Side-chain swaps in a nanobody against a DUF4442 protein

The target is a DUF4442 domain-containing protein from a Gemmatimonadota bacterium, possibly just one domain of it. The site spans a largely hydrophobic helical face, neighbouring strands and loops, and several charged side chains.

Target sequence: MTLEPGHVKVQLRERRSIRNHLQSIHAIALANLGELTTGLALVGALPESIRGILVGLNVSYTKKARGTIESEAMCTIPEVYEPMDYRVDAKIRDSSGDIVAEVHAHWRLGPVPEKKNTK

Starting nanobody: QVQLQESGGGLVQAGGSLRLTCALSERIDNVIWMGWFRQPPGKEREFVASLEGIGGEMHYTDSVKGRFTISRDNAENTLYLQMNSLKTEDTAVYYCAALAREPDAPFLRKFYWGQGTQVTVSS

This is the structural model for those sequences.
Amino acid sequence: MTLEPGHVKVQLRERRSIRNHLQSIHAIALANLGELTTGLALVGALPESIRGILVGLNVSYTKKARGTIESEAMCTIPEVYEPMDYRVDAKIRDSSGDIVAEVHAHWRLGPVPEKKNTK
Amino acid sequence: QVQLQESGGGLVQAGGSLRLTCALSERIDNVIWMGWFRQPPGKEREFVASLEGIGGEMHYTDSVKGRFTISRDNAENTLYLQMNSLKTEDTAVYYCAALAREPDAPFLRKFYWGQGTQVTVSS
Repeated sequence: MTLEPGHVKVQLRERRSIRNHLQSIHAIALANLGELTTGLALVGALPESIRGILVGLNVSYTKKARGTIESEAMCTIPEVYEPMDYRVDAKIRDSSGDIVAEVHAHWRLGPVPEKKNTK
Repeated sequence: QVQLQESGGGLVQAGGSLRLTCALSERIDNVIWMGWFRQPPGKEREFVASLEGIGGEMHYTDSVKGRFTISRDNAENTLYLQMNSLKTEDTAVYYCAALAREPDAPFLRKFYWGQGTQVTVSS
């Protein structure tokens, strides 16, 4: 697992709990992996004063995902002064190096809101 | 909306143990990733350990492997970090983090940070 500002790799091993009945990793597990990878790459590198909200996710599945897979996201880290949208992509590969899925994550970045209990 | 509250930090001698607790305000089943980060004095925040909500995959940074254990209790909506064989270099503010689904807003997911808890390991 690599977890650096703007560069994250996350592995996922095929397990019974995430396998569909067709003997491959569930499409939802791949989508969640791409979402997670992009969020860690971007939001994990931003100041604590900035939050990220995933507002859109596009996933293209290109090969059945079997065995151990790895999701990789790379992005530049923007300066965030007001709410803004920012796209981060992840590519998910199998042990052969083949892309099994491509994930386009649309993040809405903005300042952390004031605490609600002060209302 | 998910709120994260850390506890269990403190002062401990090297070789000692602490258990950090992160309480979630929502069902832990709605969280697709949970983890612990730490910020040592004068350094950037760094990854410590994570638990994936799907599949239960656990990850650890190399410096804590074999000493730290991440776990969760679904009934209590709680994430734990058991820290054994503590070293002075483990001194940091420890943060809980989660990527959660919004049950009432199916298009939105949020990444949440806790407030942090201080761990100080003295020699």

Numbering is sequential along each chain, with no antibody scheme. Every structure and binding effect here comes from computation, not measurement. Each mutant is made from, and compared with, the best design so far, called the incumbent. Swaps are always in the binder.

Mutant 1. Problem: What does L99I+R109Y do in CDR3? Solution: The pair is predicted to weaken binding greatly. In the incumbent, L99 rests on target L36, while R109 lies against target L54 and forms a salt bridge with target E35. Tyrosine removes the charge, and isoleucine moves a branch next to the backbone. The mutant cannot be placed reliably on the target, so neither swap can be singled out. The starting design stays.

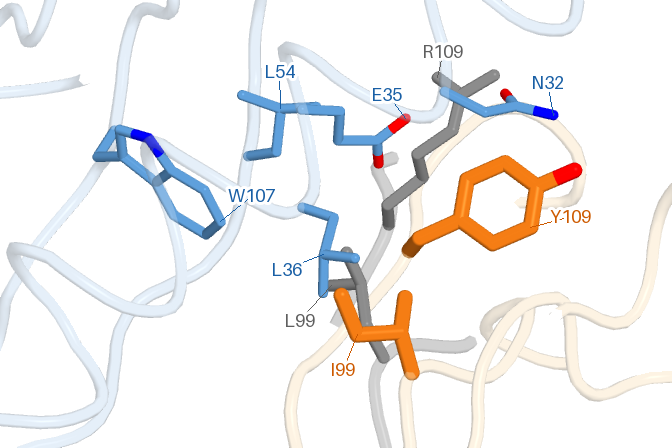
L99I+R109Y near target N32, E35, L36, L54 and W107, with old side chains gray, new ones orange and target residues blue. These views use one predicted model apiece and draw its polar contacts as dashes; the discussion ignores those that don't recur across predictions.

Mutant 2. Problem: How does I32N+I54F fare in CDR1 and CDR2? Solution: Predicted binding is essentially unchanged. Binder I32 only grazes target E35, whereas asparagine hydrogen-bonds to it. Binder F54 keeps the contact with target N32 and adds I18 and A29. Elsewhere contacts come and go, with binder L99 trading target L36 for G39 and binder F111 leaving target V43. Gains and losses may cancel, and neither swap is kept.

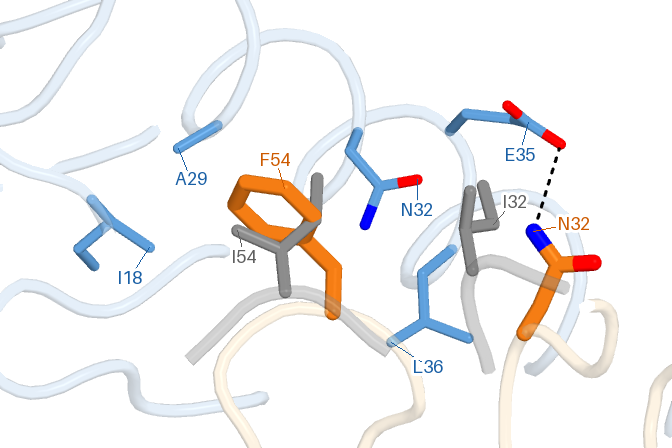
I32N+I54F near target I18, A29, N32, E35 and L36.

Mutant 3. Problem: What follows from L108M in CDR3? Solution: The predicted effect is neutral. Leucine and methionine both lean on target I53, suggesting that this strand accepts either medium-sized hydrophobic side chain. The incumbent keeps its leucine.

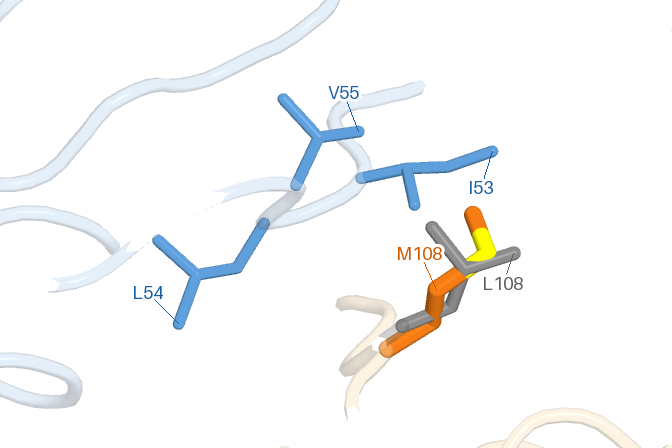
L108M beside target I53, L54 and V55.

Mutant 4. Problem: What happens with G55F+R109F, in CDR2 and CDR3? Solution: This pair is expected to enhance affinity. Binder F55 retains glycine's backbone hydrogen bond to target R15 and adds a ring against target L12, I18, A29 and N32. Binder F109 gives up the salt bridge to target E35 and the contact with L54, but packs against E35 and W107 and forms a backbone-to-backbone hydrogen bond with target G52. Covering more nonpolar surface plausibly outweighs the lost charge pair, though the credit is shared. This mutant becomes the incumbent.

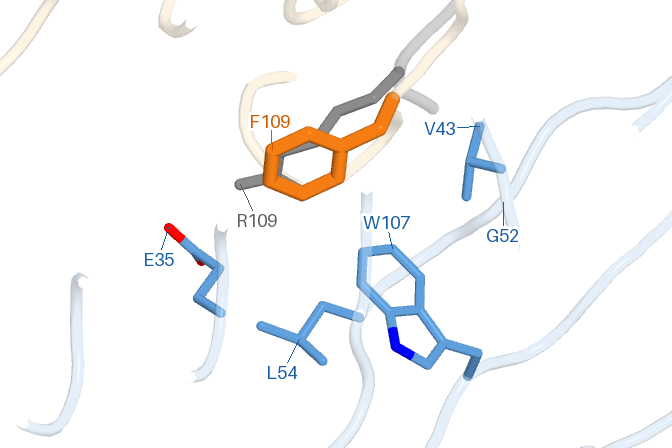
R109F near target E35, V43, G52, L54 and W107, with the old binder overlaid on the new pose.

Mutant 5. Problem: How does E57R+F109Y compare? Solution: It is expected to hurt binding. Binder E57, in CDR2, forms salt bridges with target R13 and R15 and hydrogen-bonds to the R13 backbone. Arginine loses these, touching only target L12, and brings positive charge to a positive patch. Binder Y109 keeps the bond to target G52 and gains a hydrogen bond to E35, so the charge reversal is the likelier cause. Both swaps are dropped.

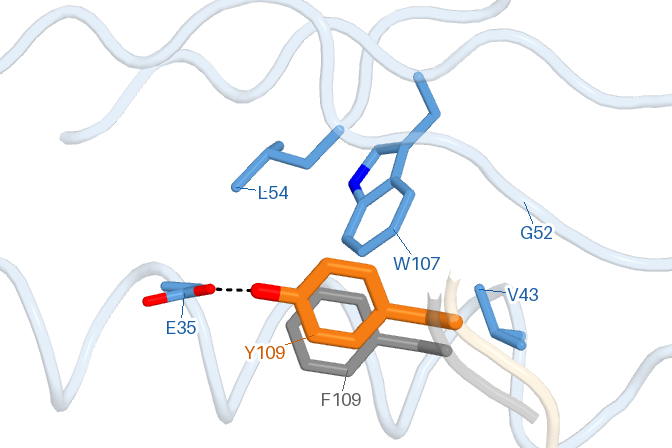
F109Y near target E35, V43, G52, L54 and W107.

Mutant 6. Problem: What is the effect of E57R+L108K? Solution: A large drop in affinity is expected. No trustworthy binding arrangement emerges. Besides reversing the charge that faces target R13 and R15, the mutant puts lysine where leucine lies against target R51 and I53. Repulsion at both places is a reasonable guess, and the incumbent stands.

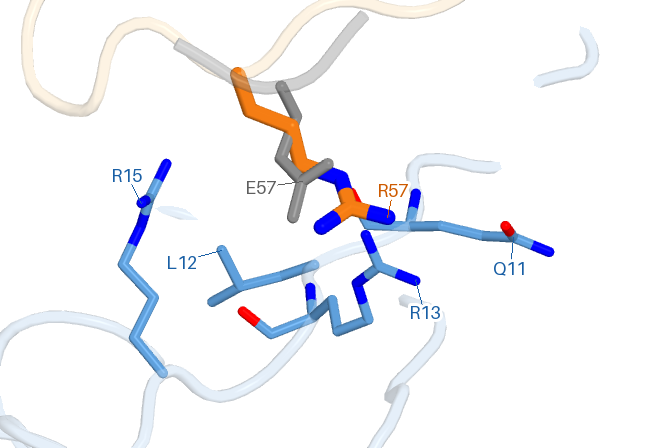
E57R beside target Q11, L12, R13 and R15.

Mutant 7. Problem: Where does S50P+F111H lead? Solution: The predicted effect is strongly negative. In the incumbent, S50 of CDR2 touches target M1, and F111 of CDR3 sits against target G44. Proline may distort the binder's strand, and histidine is a more polar partner for the target helix. With no dependable model of the complex, these remain guesses. Neither swap is retained.

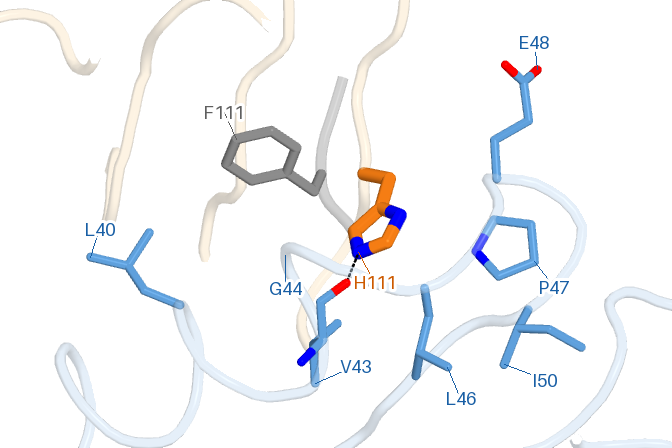
F111H near target L40, V43, G44, L46, P47, E48 and I50.

Mutant 8. Problem: What comes of E52S+E57H in CDR2? Solution: Together they are predicted to weaken binding. Binder E52 packs against target L36, which the shorter serine hardly reaches. Histidine at 57 still touches target L12 and R13 but lacks the salt bridges and the hydrogen bond to the R13 backbone. Either loss could matter, and the incumbent is unchanged.

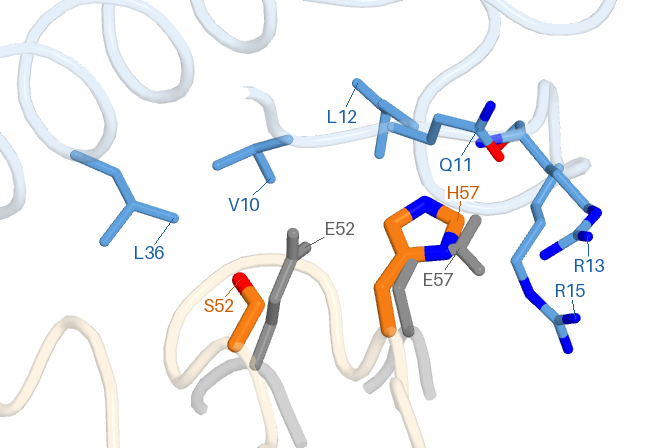
E52S+E57H near target V10, Q11, L12, R13, R15 and L36.

Mutant 9. Problem: How does G53L+Y112K perform, in CDR2 and CDR3? Solution: The predicted effect is positive. Binder Y112 only brushes target E48, whereas lysine lies along it and forms a salt bridge. Binder W113 also gains contact with E48, as binder K110 lets go. Binder position 53 makes no lasting target contact with either residue. The new charge pair is the more visible explanation, but an indirect role for leucine remains possible. Both swaps enter the incumbent.

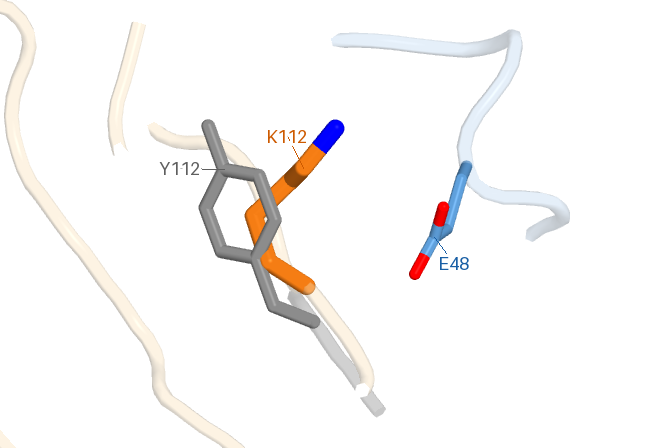
Y112K beside target E48.

Mutant 10. Problem: What does R101H change in CDR3? Solution: It is expected to reduce affinity. Arginine forms a salt bridge with target E35, while histidine, shorter and mostly uncharged, holds no stable target contact. Binder L99 also slips off target V43, although binder F111 gains target L40. The lost charge pair probably contributes, and R101 stays.

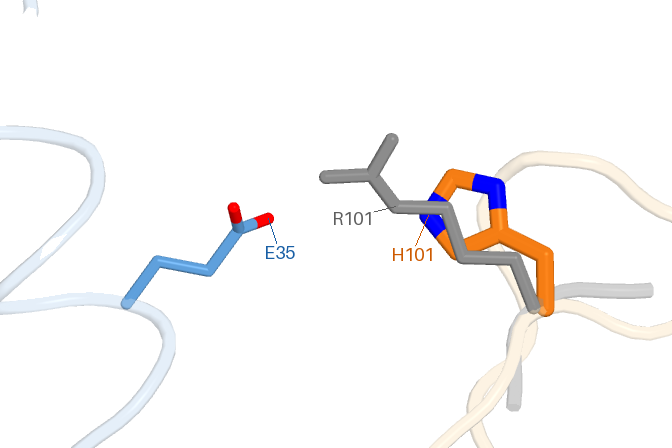
R101H beside target E35.

Mutant 11. Problem: What results from E57G+F107Y? Solution: This mutant is predicted to weaken binding. Glycine at 57 loses the packing, hydrogen bonding and salt bridges that glutamate makes around target L12, R13 and R15. In CDR3, binder position 107 keeps its backbone hydrogen bond with target L54 with either ring. That points toward the missing glutamate, and the pair is discarded.

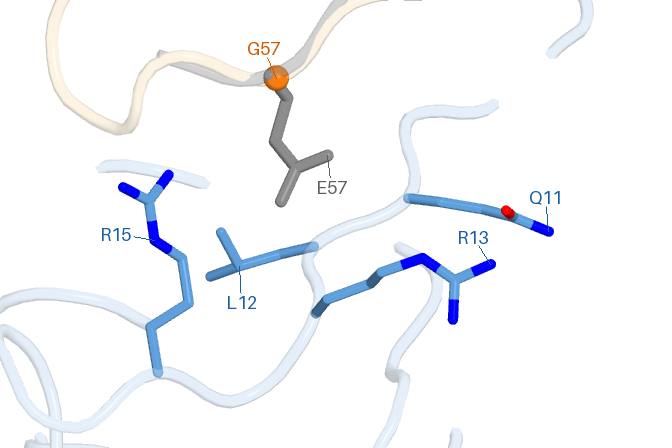
E57G near target Q11, L12, R13 and R15.

Mutant 12. Problem: How does L99I fare alone? Solution: It is expected to hurt binding badly. The incumbent's leucine nestles against target G39, L40 and V43, but the isoleucine mutant finds no convincing placement. The residues are isomers, so shape is the likely issue: branching beside the backbone may fit poorly against this helix or disturb CDR3. This swap could also account for mutant 1. Leucine stays.

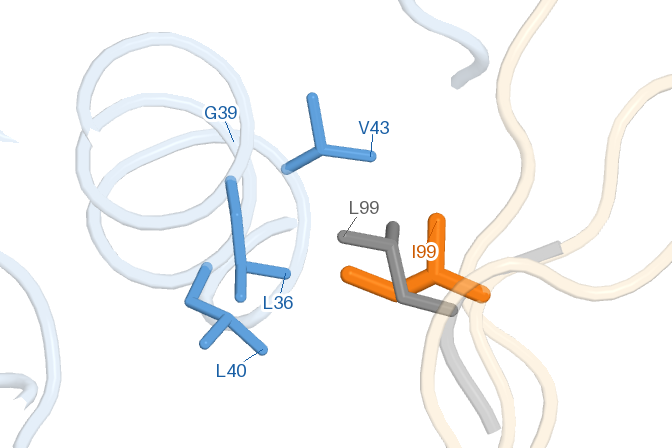
L99I near target L36, G39, L40 and V43.

Mutant 13. Problem: What does E52I do in CDR2? Solution: The swap is predicted to strengthen binding. Glutamate lies against target L36 with no salt bridge to satisfy its charge. Isoleucine keeps that contact and adds target V10, although binder F55 loses target N32. A hydrophobic side chain with enough reach seems to suit this spot, consistent with serine's poor contact in mutant 8. The incumbent now carries I52.

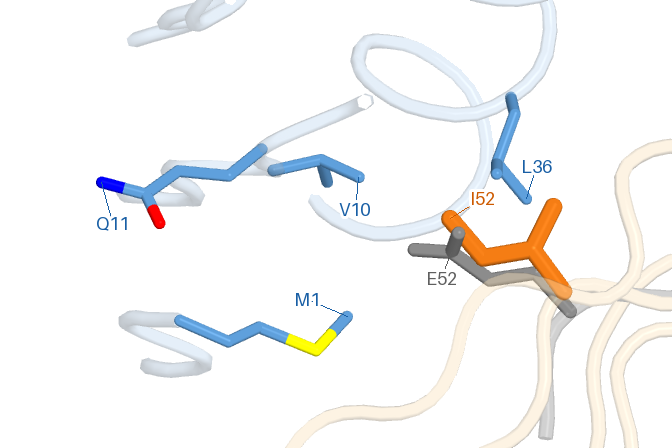
E52I near target M1, V10, Q11 and L36.

Mutant 14. Problem: What is the outcome of L99Y+A105E in CDR3? Solution: The pair is expected to help binding. Tyrosine keeps leucine's contacts with target G39, L40 and V43 and extends to L36. Binder A105 has no regular target partner, and glutamate only skims target R51. Broader coverage of the helix is the likelier source of the gain, though untested alone. Binder R101 loses its salt bridge to target E35, so that bond appears dispensable here. Both swaps join the incumbent.

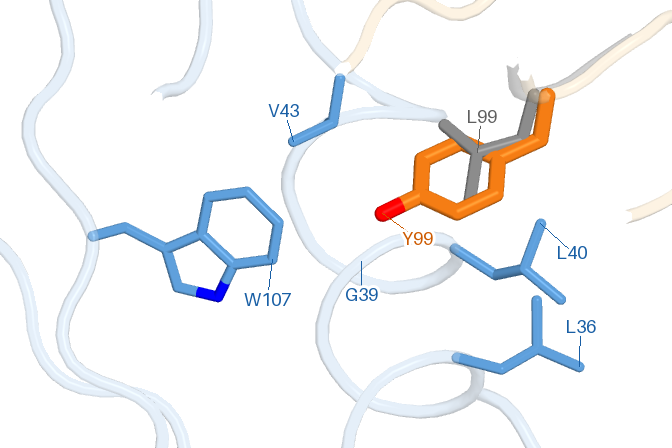
L99Y near target L36, G39, L40, V43 and W107.

Mutant 15. Problem: How does E57W+F107L turn out? Solution: It is predicted to weaken binding sharply. Tryptophan lies against target L12, R13 and R15 but cannot reproduce glutamate's salt bridges. Binder L107 preserves the backbone bond with target L54, while binder I54 loses target N32. The missing charge probably matters, but the contacts do not fully explain so large a drop. The incumbent holds.

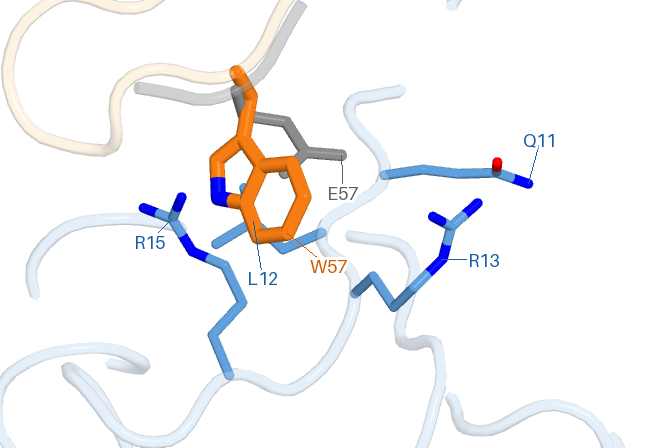
E57W near target Q11, L12, R13 and R15.

Mutant 16. Problem: What happens with G56D+Y99I, in CDR2 and CDR3? Solution: Affinity is expected to fall steeply. Binder G56 makes a backbone hydrogen bond to target R15, which aspartate scarcely touches. Isoleucine at 99 keeps only target L40, abandoning L36, G39 and V43. The salt bridge from binder R101 to target E35 returns without rescuing the mutant. The result agrees with mutant 12, though G56D may contribute too. Neither swap is kept.

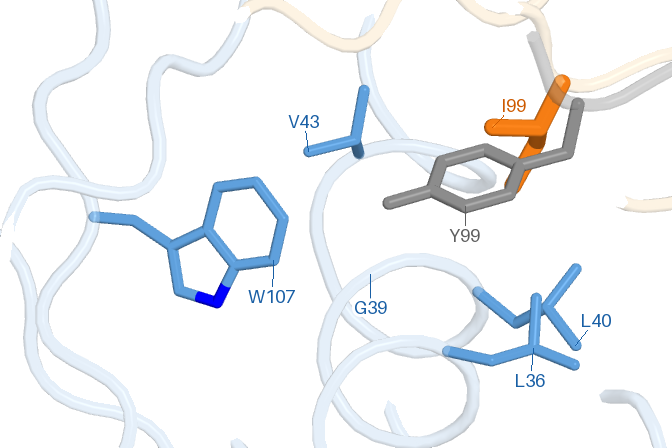
Y99I near target L36, G39, L40, V43 and W107.

The best design is mutant 14, which carries E52I+G53L+G55F+L99Y+A105E+R109F+Y112K relative to the start. It is predicted to bind far better than the starting nanobody, and its interface is modelled with confidence.

Final nanobody: QVQLQESGGGLVQAGGSLRLTCALSERIDNVIWMGWFRQPPGKEREFVASLILIFGEMHYTDSVKGRFTISRDNAENTLYLQMNSLKTEDTAVYYCAAYAREPDEPFLFKFKWGQGTQVTVSS

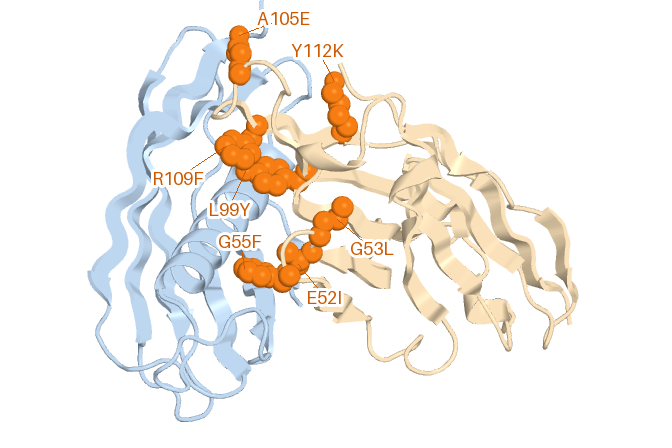
The whole final complex, with the target pale blue, the binder pale orange and side chains that differ from the start as orange spheres.

For this target, the predictions favor a hydrophobic centre with matching charges at its edges. Binder Y99 and F111 cover the helix around target L40 and V43, I52 meets target L36, and F55 fills the patch by target L12, I18 and A29. Binder W33, F37 and F47 cover target M1 and L3 between them. Along the target strand from R51 to L54, binder F107 and F109 supply backbone hydrogen bonds, F109 also packs against target W107, and binder position 108 accepts leucine or methionine.

At the edges, the predictions favor glutamate at binder 57 facing target R13 and R15, glycine at 56 for its backbone bond, and lysine at 112 facing target E48. Arginine is preferred to histidine at binder 101. The predictions argue against isoleucine at 99 and against replacing E57: every such replacement accompanies weaker predicted binding, though always alongside another swap. Binder P50, D56, K108 and H111 also call for caution, each appearing only in a pair predicted to weaken binding greatly.